Side-chain replacements in a nanobody against a Devosiaceae response regulator

This site on a response regulator from Devosiaceae posed a mixed chemical problem. A helix displayed aromatic and methionine side chains beside acids and amides, while the neighboring strand and loop offered exposed backbone. A binder had to cover the greasy parts while finding partners for the polar groups it buried. All structures and outcomes here came from computation, not from measurement.

Target sequence: MTKPNIFEGRRILVIEDDYWIMMDMINELQERGAEIVGPFPTVQKAVEMLEEGPDPDGAILDINVQGLRSYAVADVLKEKKIPFLFATGYDKSEVPAAYEDVPVFQKPVTATQIASVLIGG

Starting nanobody (VHH) sequence: EVQLVESGGGLVQTGGSLRLSCTASGSLSSFIVMGWYRQVPGTQYELVAGISDDGSIYYEDSVKGRFTISRDNAKNTLYLQMNSLKPEDTGMYYCAGVRYFATSMSWGQGTQVTVSS

Modelled complex:
């Protein structure tokens, strides 16, 4: 019992535009028992999924996505009261005030950091 | 659920070559990204090479210039050409992929690659 299944039974949404970071993050989450929601080819598809259901138990959103910000997804998650965090590659100074209560972690985000937000709450 | 089946592993001498194949039970176009992981027992899985649906390619530094990832969408098959093999390339090689709208990463059962001195 050296690798706890801390995400057992949890459905976790992942929004990440770096393919290789996304692959490794999904692998790490699944090794700890998570089911993955998505990934989606666009932010718009993720919003559509959230509106149709079923809801994820939590989410990890890349904030520094070139071209599009994940704030549309964040808005839906806040409305549905689904816990989530932002992941950033560098500077976190551009988080709007509307999301000041949302944890922000620098990439790579660890399973411990994810659990502290999505489970530890 | 798409099933992935690897083949092409085996025993080869240092400096030799192997070509791994991964056949999917469905369309490869449903995958955002596919790749090859390798594992020495008791260690974490290591992404060795990856290819995305838009054609972006990744290689781990230790295999750059020696390994080539490719795919044949008509045959629903992902390939890993492994040249100039070294003993440190020994391990279990897994085909893996992430599909649009899937609930989990798809994994094959693995194929053993053993590189002897």
């Amino acid at each position: 019992m050296t690798k706890p299944n801390i995400f057992e039974g949890r459905r976790i949404l992942v929004i990440e535009d770096d393919y290789w970071i996304m692959m490794d993050m999904i692998n790490e989450l699944q090794e700890r028992g998570a089911e993955i929601v998505g990934p989606f080819p666009t932010v718009q598809k993720a919003v559509e999924m959230l509106e149709e259901g079923p809801d994820p138990d939590g989410a990890i959103l890349d904030i520094n996505v070139q071209g599009l910000r994940s704030y549309a997804v964040a808005d839906v998650l806040k409305e549905k009261k689904i816990p989530f965090l932002f992941a950033t590659g560098y500077d976190k100074s551009e988080v709007p005030a509307a999301y000041e209560d949302v944890p922000v972690f620098q990439k790579p985000v660890t399973a411990t950091q994810i659990a502290s937000v999505l489970i530890g709450g | 659920e798409v099933q992935l089946v690897e083949s092409g592993g085996g025993l080869v001498q240092t400096g030799g070559s192997l070509r791994l194949s991964c056949t999917a039970s469905g369309s490869l176009s449903s995958f955002i990204v596919m790749g090859w992981y390798r594992q020495v027992p008791g260690t974490q899985y290591e992404l060795v090479a990856g290819i995305s649906d838009d054609g972006s390619i990744y290689y781990e530094d230790s295999v750059k210039g020696r390994f080539t990832i490719s795919r044949d969408n008509a045959k629903n098959t992902l390939y890993l050409q492994m040249n100039s093999l070294k003993p440190e390339d020994t391990g279990m090689y897994y085909c893996a992929g992430v599909r649009y709208f899937a609930t989990s990463m798809s994994w094959g059962q693995g194929t053993q690659v053993t590189v002897s001195s």

Residues are numbered sequentially along each chain, not by an antibody scheme. Initially, the nanobody's CDR1, CDR2 and framework surrounded target Tyr19, Trp20 and Met23, while CDR3 ran along target Ile36 to Pro41. Each trial modified the parent sequence, meaning the best design up to that point.

Trial 1. The T103G variant's predicted binding to the target outperformed the parent sequence. In CDR3, Thr103 had formed a backbone hydrogen bond with target Ile36. Glycine kept it and also bonded to the backbone of target Gly38, perhaps because losing the branched side chain let the chains fit more closely. The replacement was carried forward.

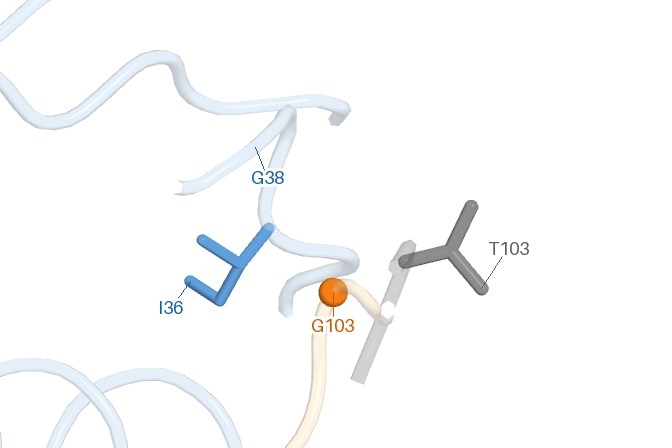
T103G near target Ile36 and Gly38, with the old side chain gray, the new one orange and target residues blue. In every panel, a dashed line is a polar contact in that particular model; the description keeps to bonds found in a majority of the models.

Trial 2. Relative to the parent sequence, I57T did not appreciably alter the predicted association. Position 57 in CDR2 only grazed target Trp20, whether as isoleucine or as the more polar threonine, so its chemistry probably mattered little. Ile57 stayed.

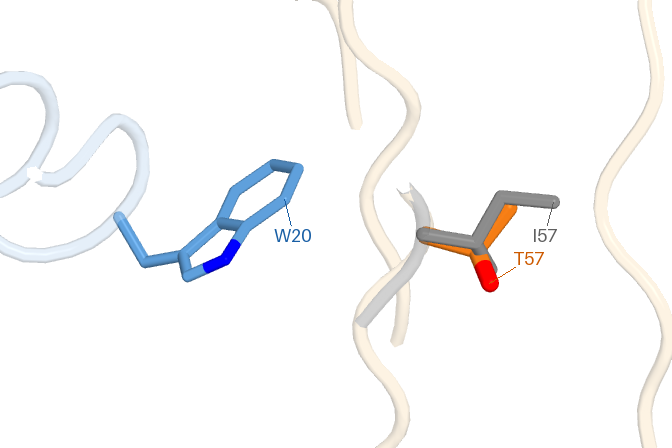
I57T beside target Trp20.

Trial 3. Model output for I32V+F101Y indicated improved binding. The smaller Val32 in CDR1 still lay against target Tyr19 and Met22. Tyr101 in CDR3 preserved the ring's packing with target Phe40 and Pro41 and the backbone hydrogen bond to Pro39. Elsewhere, framework Trp107 gained a hydrogen bond to target Asn27. Neither replacement could be credited separately, and both entered the parent sequence.

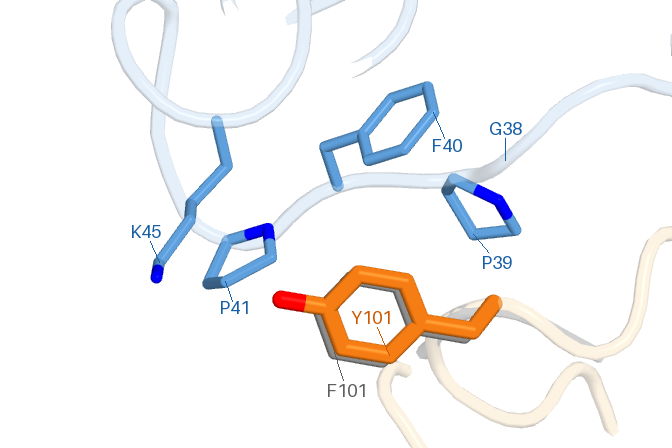
F101Y with target Gly38, Pro39, Phe40, Pro41 and Lys45.

Trial 4. The I57T variant, now made in the updated parent sequence, paralleled it in predicted binding. Both side chains again only brushed target Trp20, consistent with a peripheral position. The replacement was not kept.

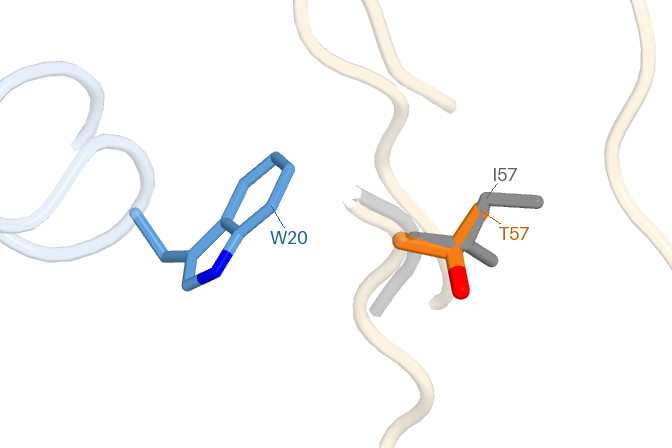
I57T and target Trp20 in the updated background.

Trial 5. Relative to the parent sequence, Y100W+G103I weakened the predicted association. In CDR3, the larger Trp100 reached target Pro39 as well as Phe40 and Pro41. Ile103 met target Glu35 and hydrogen-bonded through its backbone to Gln30, but lost the bond to Gly38. Binder Val32 and Val33 also lost some helix packing, and Trp107 its hydrogen bond to target Asn27. Added bulk may have shifted the nanobody, though either replacement could have been responsible. Both were dropped.

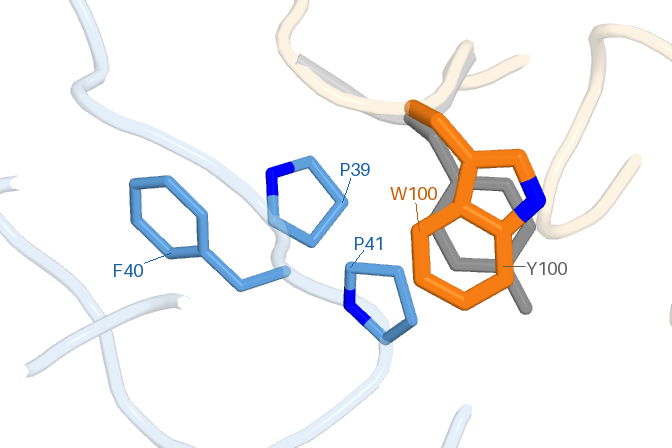
Y100W against target Pro39, Phe40 and Pro41.

Trial 6. For R99Y+S104G, the model indicated improved binding. Both CDR3 positions remained marginal, with Tyr99 skimming target Gly38 and Pro39, and Gly104 skimming Ile26, Gln30 and Ile36. Their neighbors rearranged: binder Tyr101 gained a backbone hydrogen bond to target Gly38, Val32 traded target Met22 for Pro39, Val98 traded Ile26 for Met23, and Tyr100 left Phe40. The benefit may therefore have come from a reseated loop. The pair was carried forward.

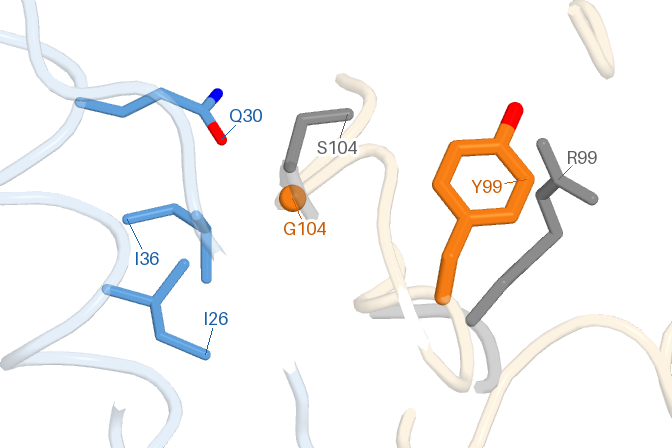
S104G and R99Y, with target Ile26, Gln30 and Ile36.

Trial 7. In predicted binding, the S52F+Y58F variant fell far below the parent sequence. In CDR2, Ser52 had rested against target Tyr19, and Tyr58 against Trp20. The variant could not be placed reliably, so its contacts were unknown. Crowding by a ring in place of the small serine was plausible but not established. Neither replacement was kept.

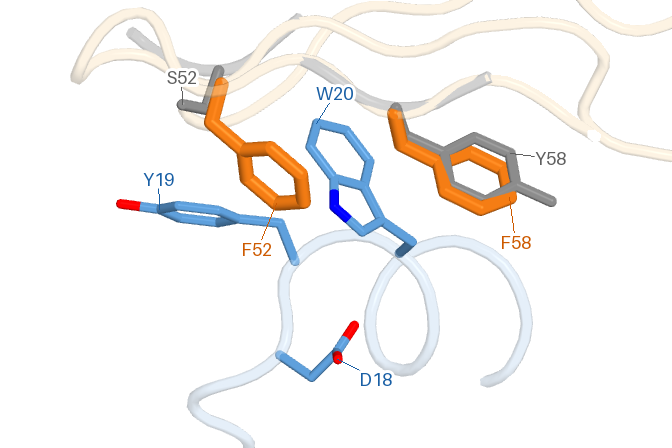
S52F+Y58F laid onto the earlier design's pose, with target Asp18, Tyr19 and Trp20.

Trial 8. Compared with the parent sequence, I57V+Y99H weakened the modelled association. Val57 remained at the fringe of target Trp20, and His99 at the fringe of Gly38 and Pro39. Binder Val98 even regained target Ile26, and Gly103 a backbone hydrogen bond to Gly38, so the contacts did not explain the decline. The parent sequence stood.

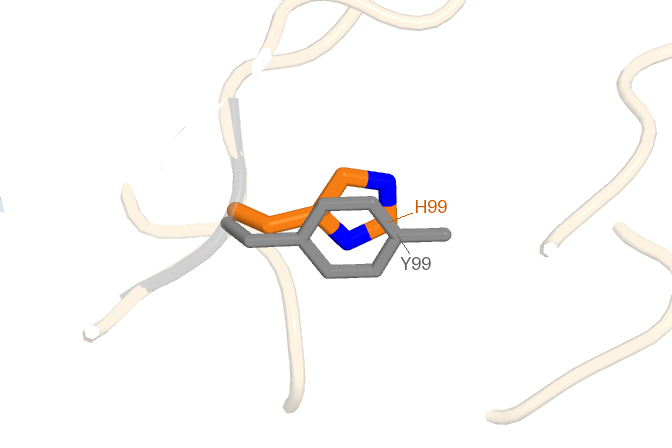
Y99H, with no target residue close enough to be drawn.

Trial 9. Model output for Y58K showed impaired binding. Lys58 still lay along target Trp20, but a flexible, charged chain probably covered the indole less well than a flat ring. Binder Val33 lost target Met22 and framework Leu47 lost Met23, although Val98 gained Ile26. Tyr58 was retained.

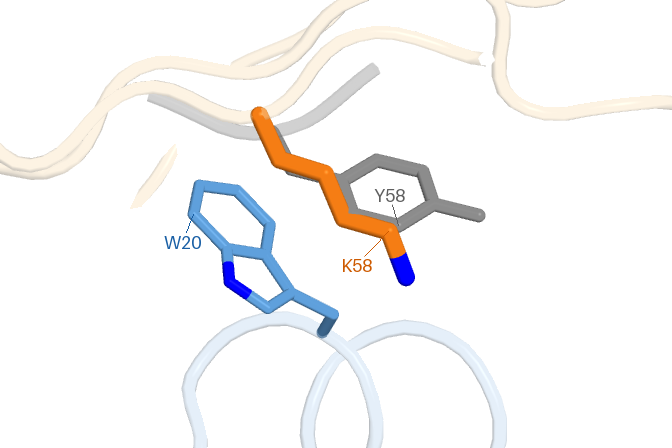
Y58K beside target Trp20.

Trial 10. The D54W+Y99F variant greatly underperformed the parent sequence in predicted binding. Asp54 in CDR2 had both touched and hydrogen-bonded to target Tyr19, whereas tryptophan made only glancing contact. Phe99, like tyrosine, hardly reached the target. Losing a good acceptor for the Tyr19 hydroxyl was a likely cost, though Y99F may have contributed. Both were discarded.

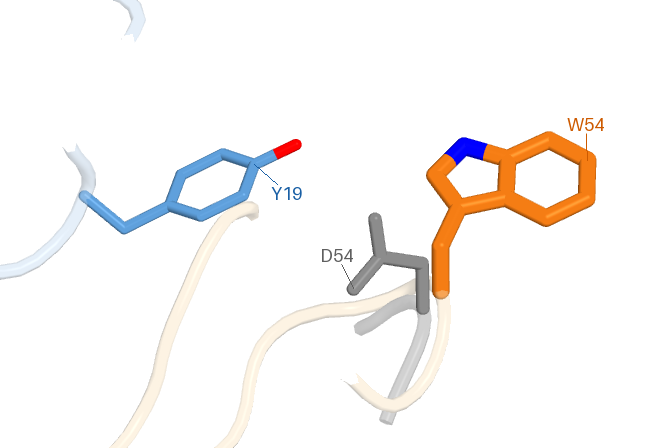
D54W near target Tyr19.

Trial 11. Relative to the parent sequence, Y58I+G103F sharply weakened the predicted association. No trustworthy arrangement of the complex emerged. The pair removed the ring facing target Trp20 and added one at Gly103, which by then only lightly touched target Gln30 and Ile36. Lost aromatic packing, crowding beside the strand, or both could have been the cause. The pair was rejected.

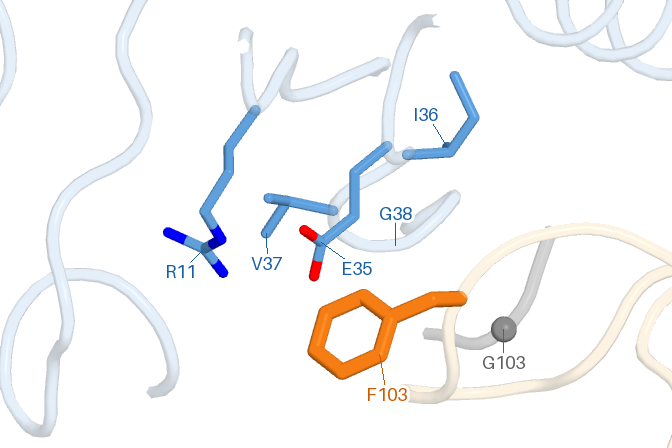
G103F with target Arg11, Glu35, Ile36, Val37 and Gly38.

Trial 12. For Y58S+Y100M, the model indicated severely impaired binding. Binder Tyr58 had covered target Trp20, and Tyr100 had leaned against Pro41. The variant's position was too uncertain to assign contacts, but a short serine and a flexible methionine presumably could not both substitute for those broad rings. Both tyrosines stayed.

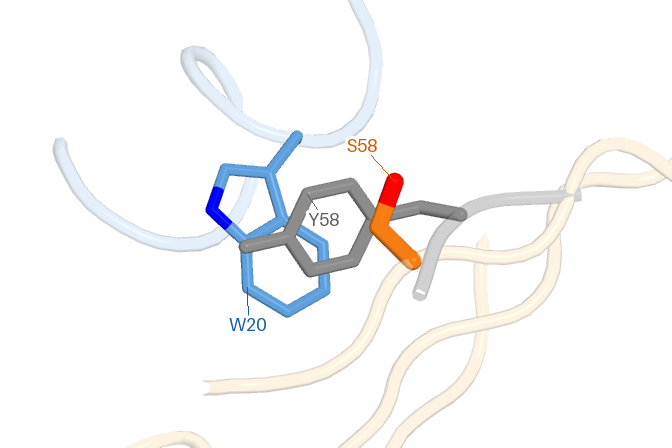
Y58S near target Trp20.

Trial 13. The S52D+Y99F variant's predicted binding was far poorer than that of the parent sequence. Asp52 touched target Trp20 as well as Tyr19, while Phe99 remained peripheral. CDR3 gained some contacts, but binder Val32, Val33 and Leu47 lost target Pro39, Met22 and Met23, respectively. A larger, charged group may have fitted poorly against the aromatic pair, although Y99F again clouded the attribution. Neither was adopted.

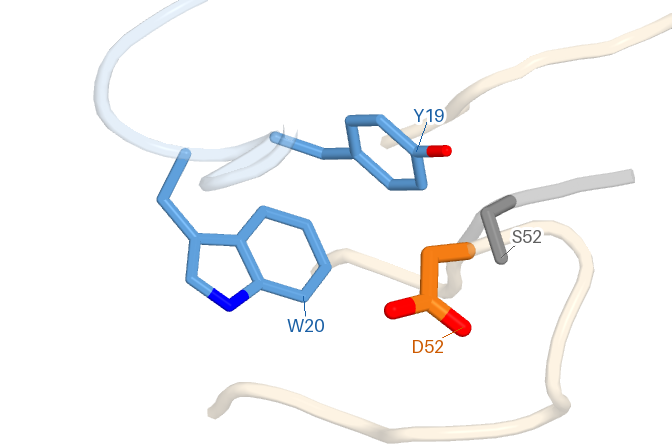
S52D against target Tyr19 and Trp20.

Trial 14. Relative to the parent sequence, Y58W left the predicted association essentially unchanged. The new indole still lay against target Trp20, while binder Val33 lost target Met22. Set beside the lysine result, this suggested that an aromatic face mattered more than its exact size. Tyr58 remained.

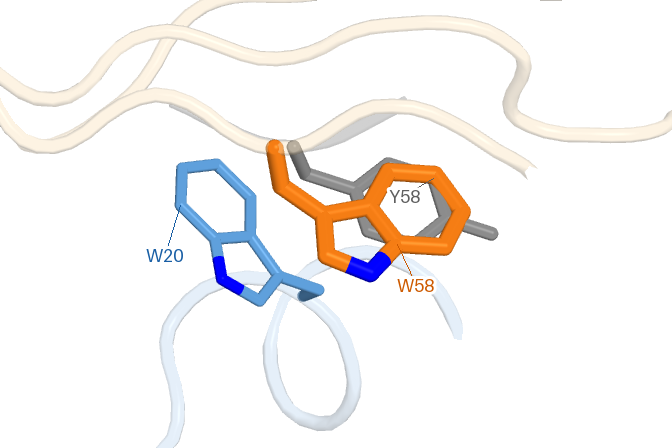
Y58W beside target Trp20.

Trial 15. Model output for Y58F showed essentially unaltered binding. Phe58 maintained the contact with target Trp20, so the hydroxyl appeared dispensable, even though binder Val33 slipped from target Tyr19 and Met22. This pointed to S52F, alone or in combination, as the source of the loss in trial 7. The parent sequence was unchanged.

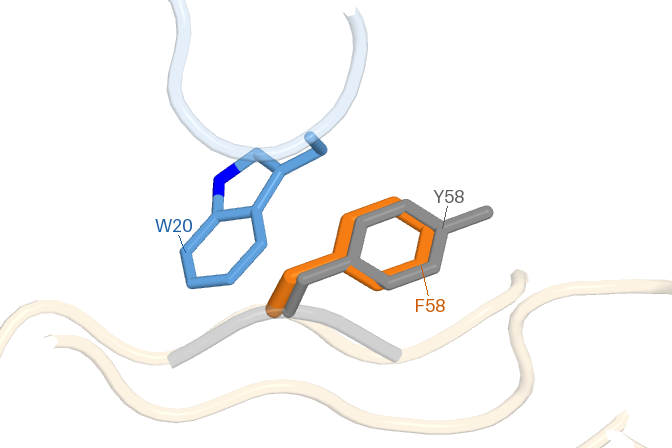
Y58F beside target Trp20.

Trial 16. The S52M+A102V variant fell well short of the parent sequence in predicted binding. Binder Met52 reached target Trp20 as well as Tyr19, but nearby Asp54 lost both its hydrogen bond and its packing with Tyr19. Val102 in CDR3, like alanine, only skirted target Ile36 and Gly38. The longer chain at 52 may have displaced Asp54, though the two replacements were not separated. Both were dropped.

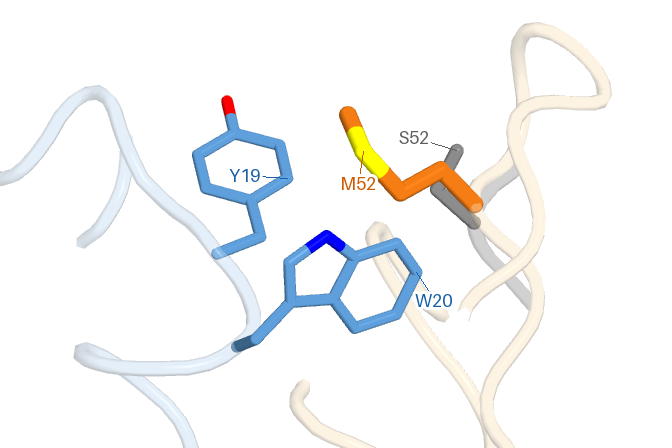
S52M against target Tyr19 and Trp20.

The best design overall came from trial 6 and carried I32V+R99Y+F101Y+T103G+S104G. Its predicted binding was far better than that of the starting nanobody, and its interface was modelled with confidence.

Final sequence: EVQLVESGGGLVQTGGSLRLSCTASGSLSSFVVMGWYRQVPGTQYELVAGISDDGSIYYEDSVKGRFTISRDNAKNTLYLQMNSLKPEDTGMYYCAGVYYYAGGMSWGQGTQVTVSS

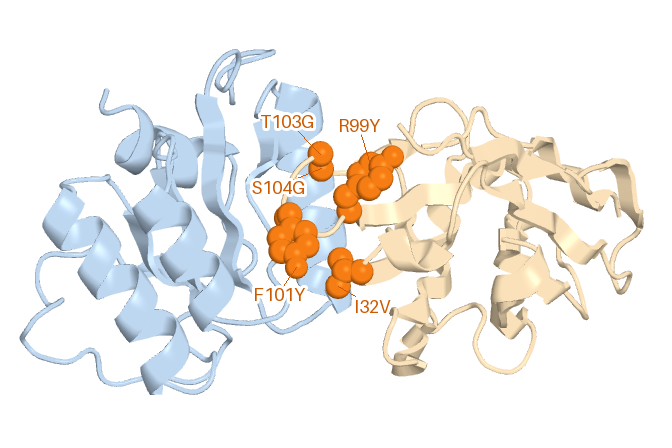
The final complex, with the target pale blue, the binder pale orange and side chains differing from the start as orange spheres.

On the helix, the predictions favored an aromatic side chain at binder position 58 against target Trp20, with tyrosine, phenylalanine and tryptophan comparable and lysine poorer. Around target Tyr19 they favored keeping the small Ser52 and the hydrogen-bonding Asp54. Binder Val32, Val33, Leu47 and Val98 supplied nonpolar cover across target Tyr19, Trp20, Met22, Met23 and Pro39. Binder Tyr37 hydrogen-bonded to target Asp24, while Met105 and Trp107 lay against Asn27, although these three positions were never varied.

Along the strand and loop, the predictions favored binder rings at 100 and 101 over target Phe40 and Pro41, backbone pairing from Tyr101 to target Gly38 and Pro39, and glycine at 103. Tyr99 and Gly104 were favored as a pair, while position 57 tolerated threonine without benefit. Bulk at 103, larger residues at 52, and the loss of Asp54 or Tyr99 all appeared best avoided, with the caution that each was tested only alongside another replacement.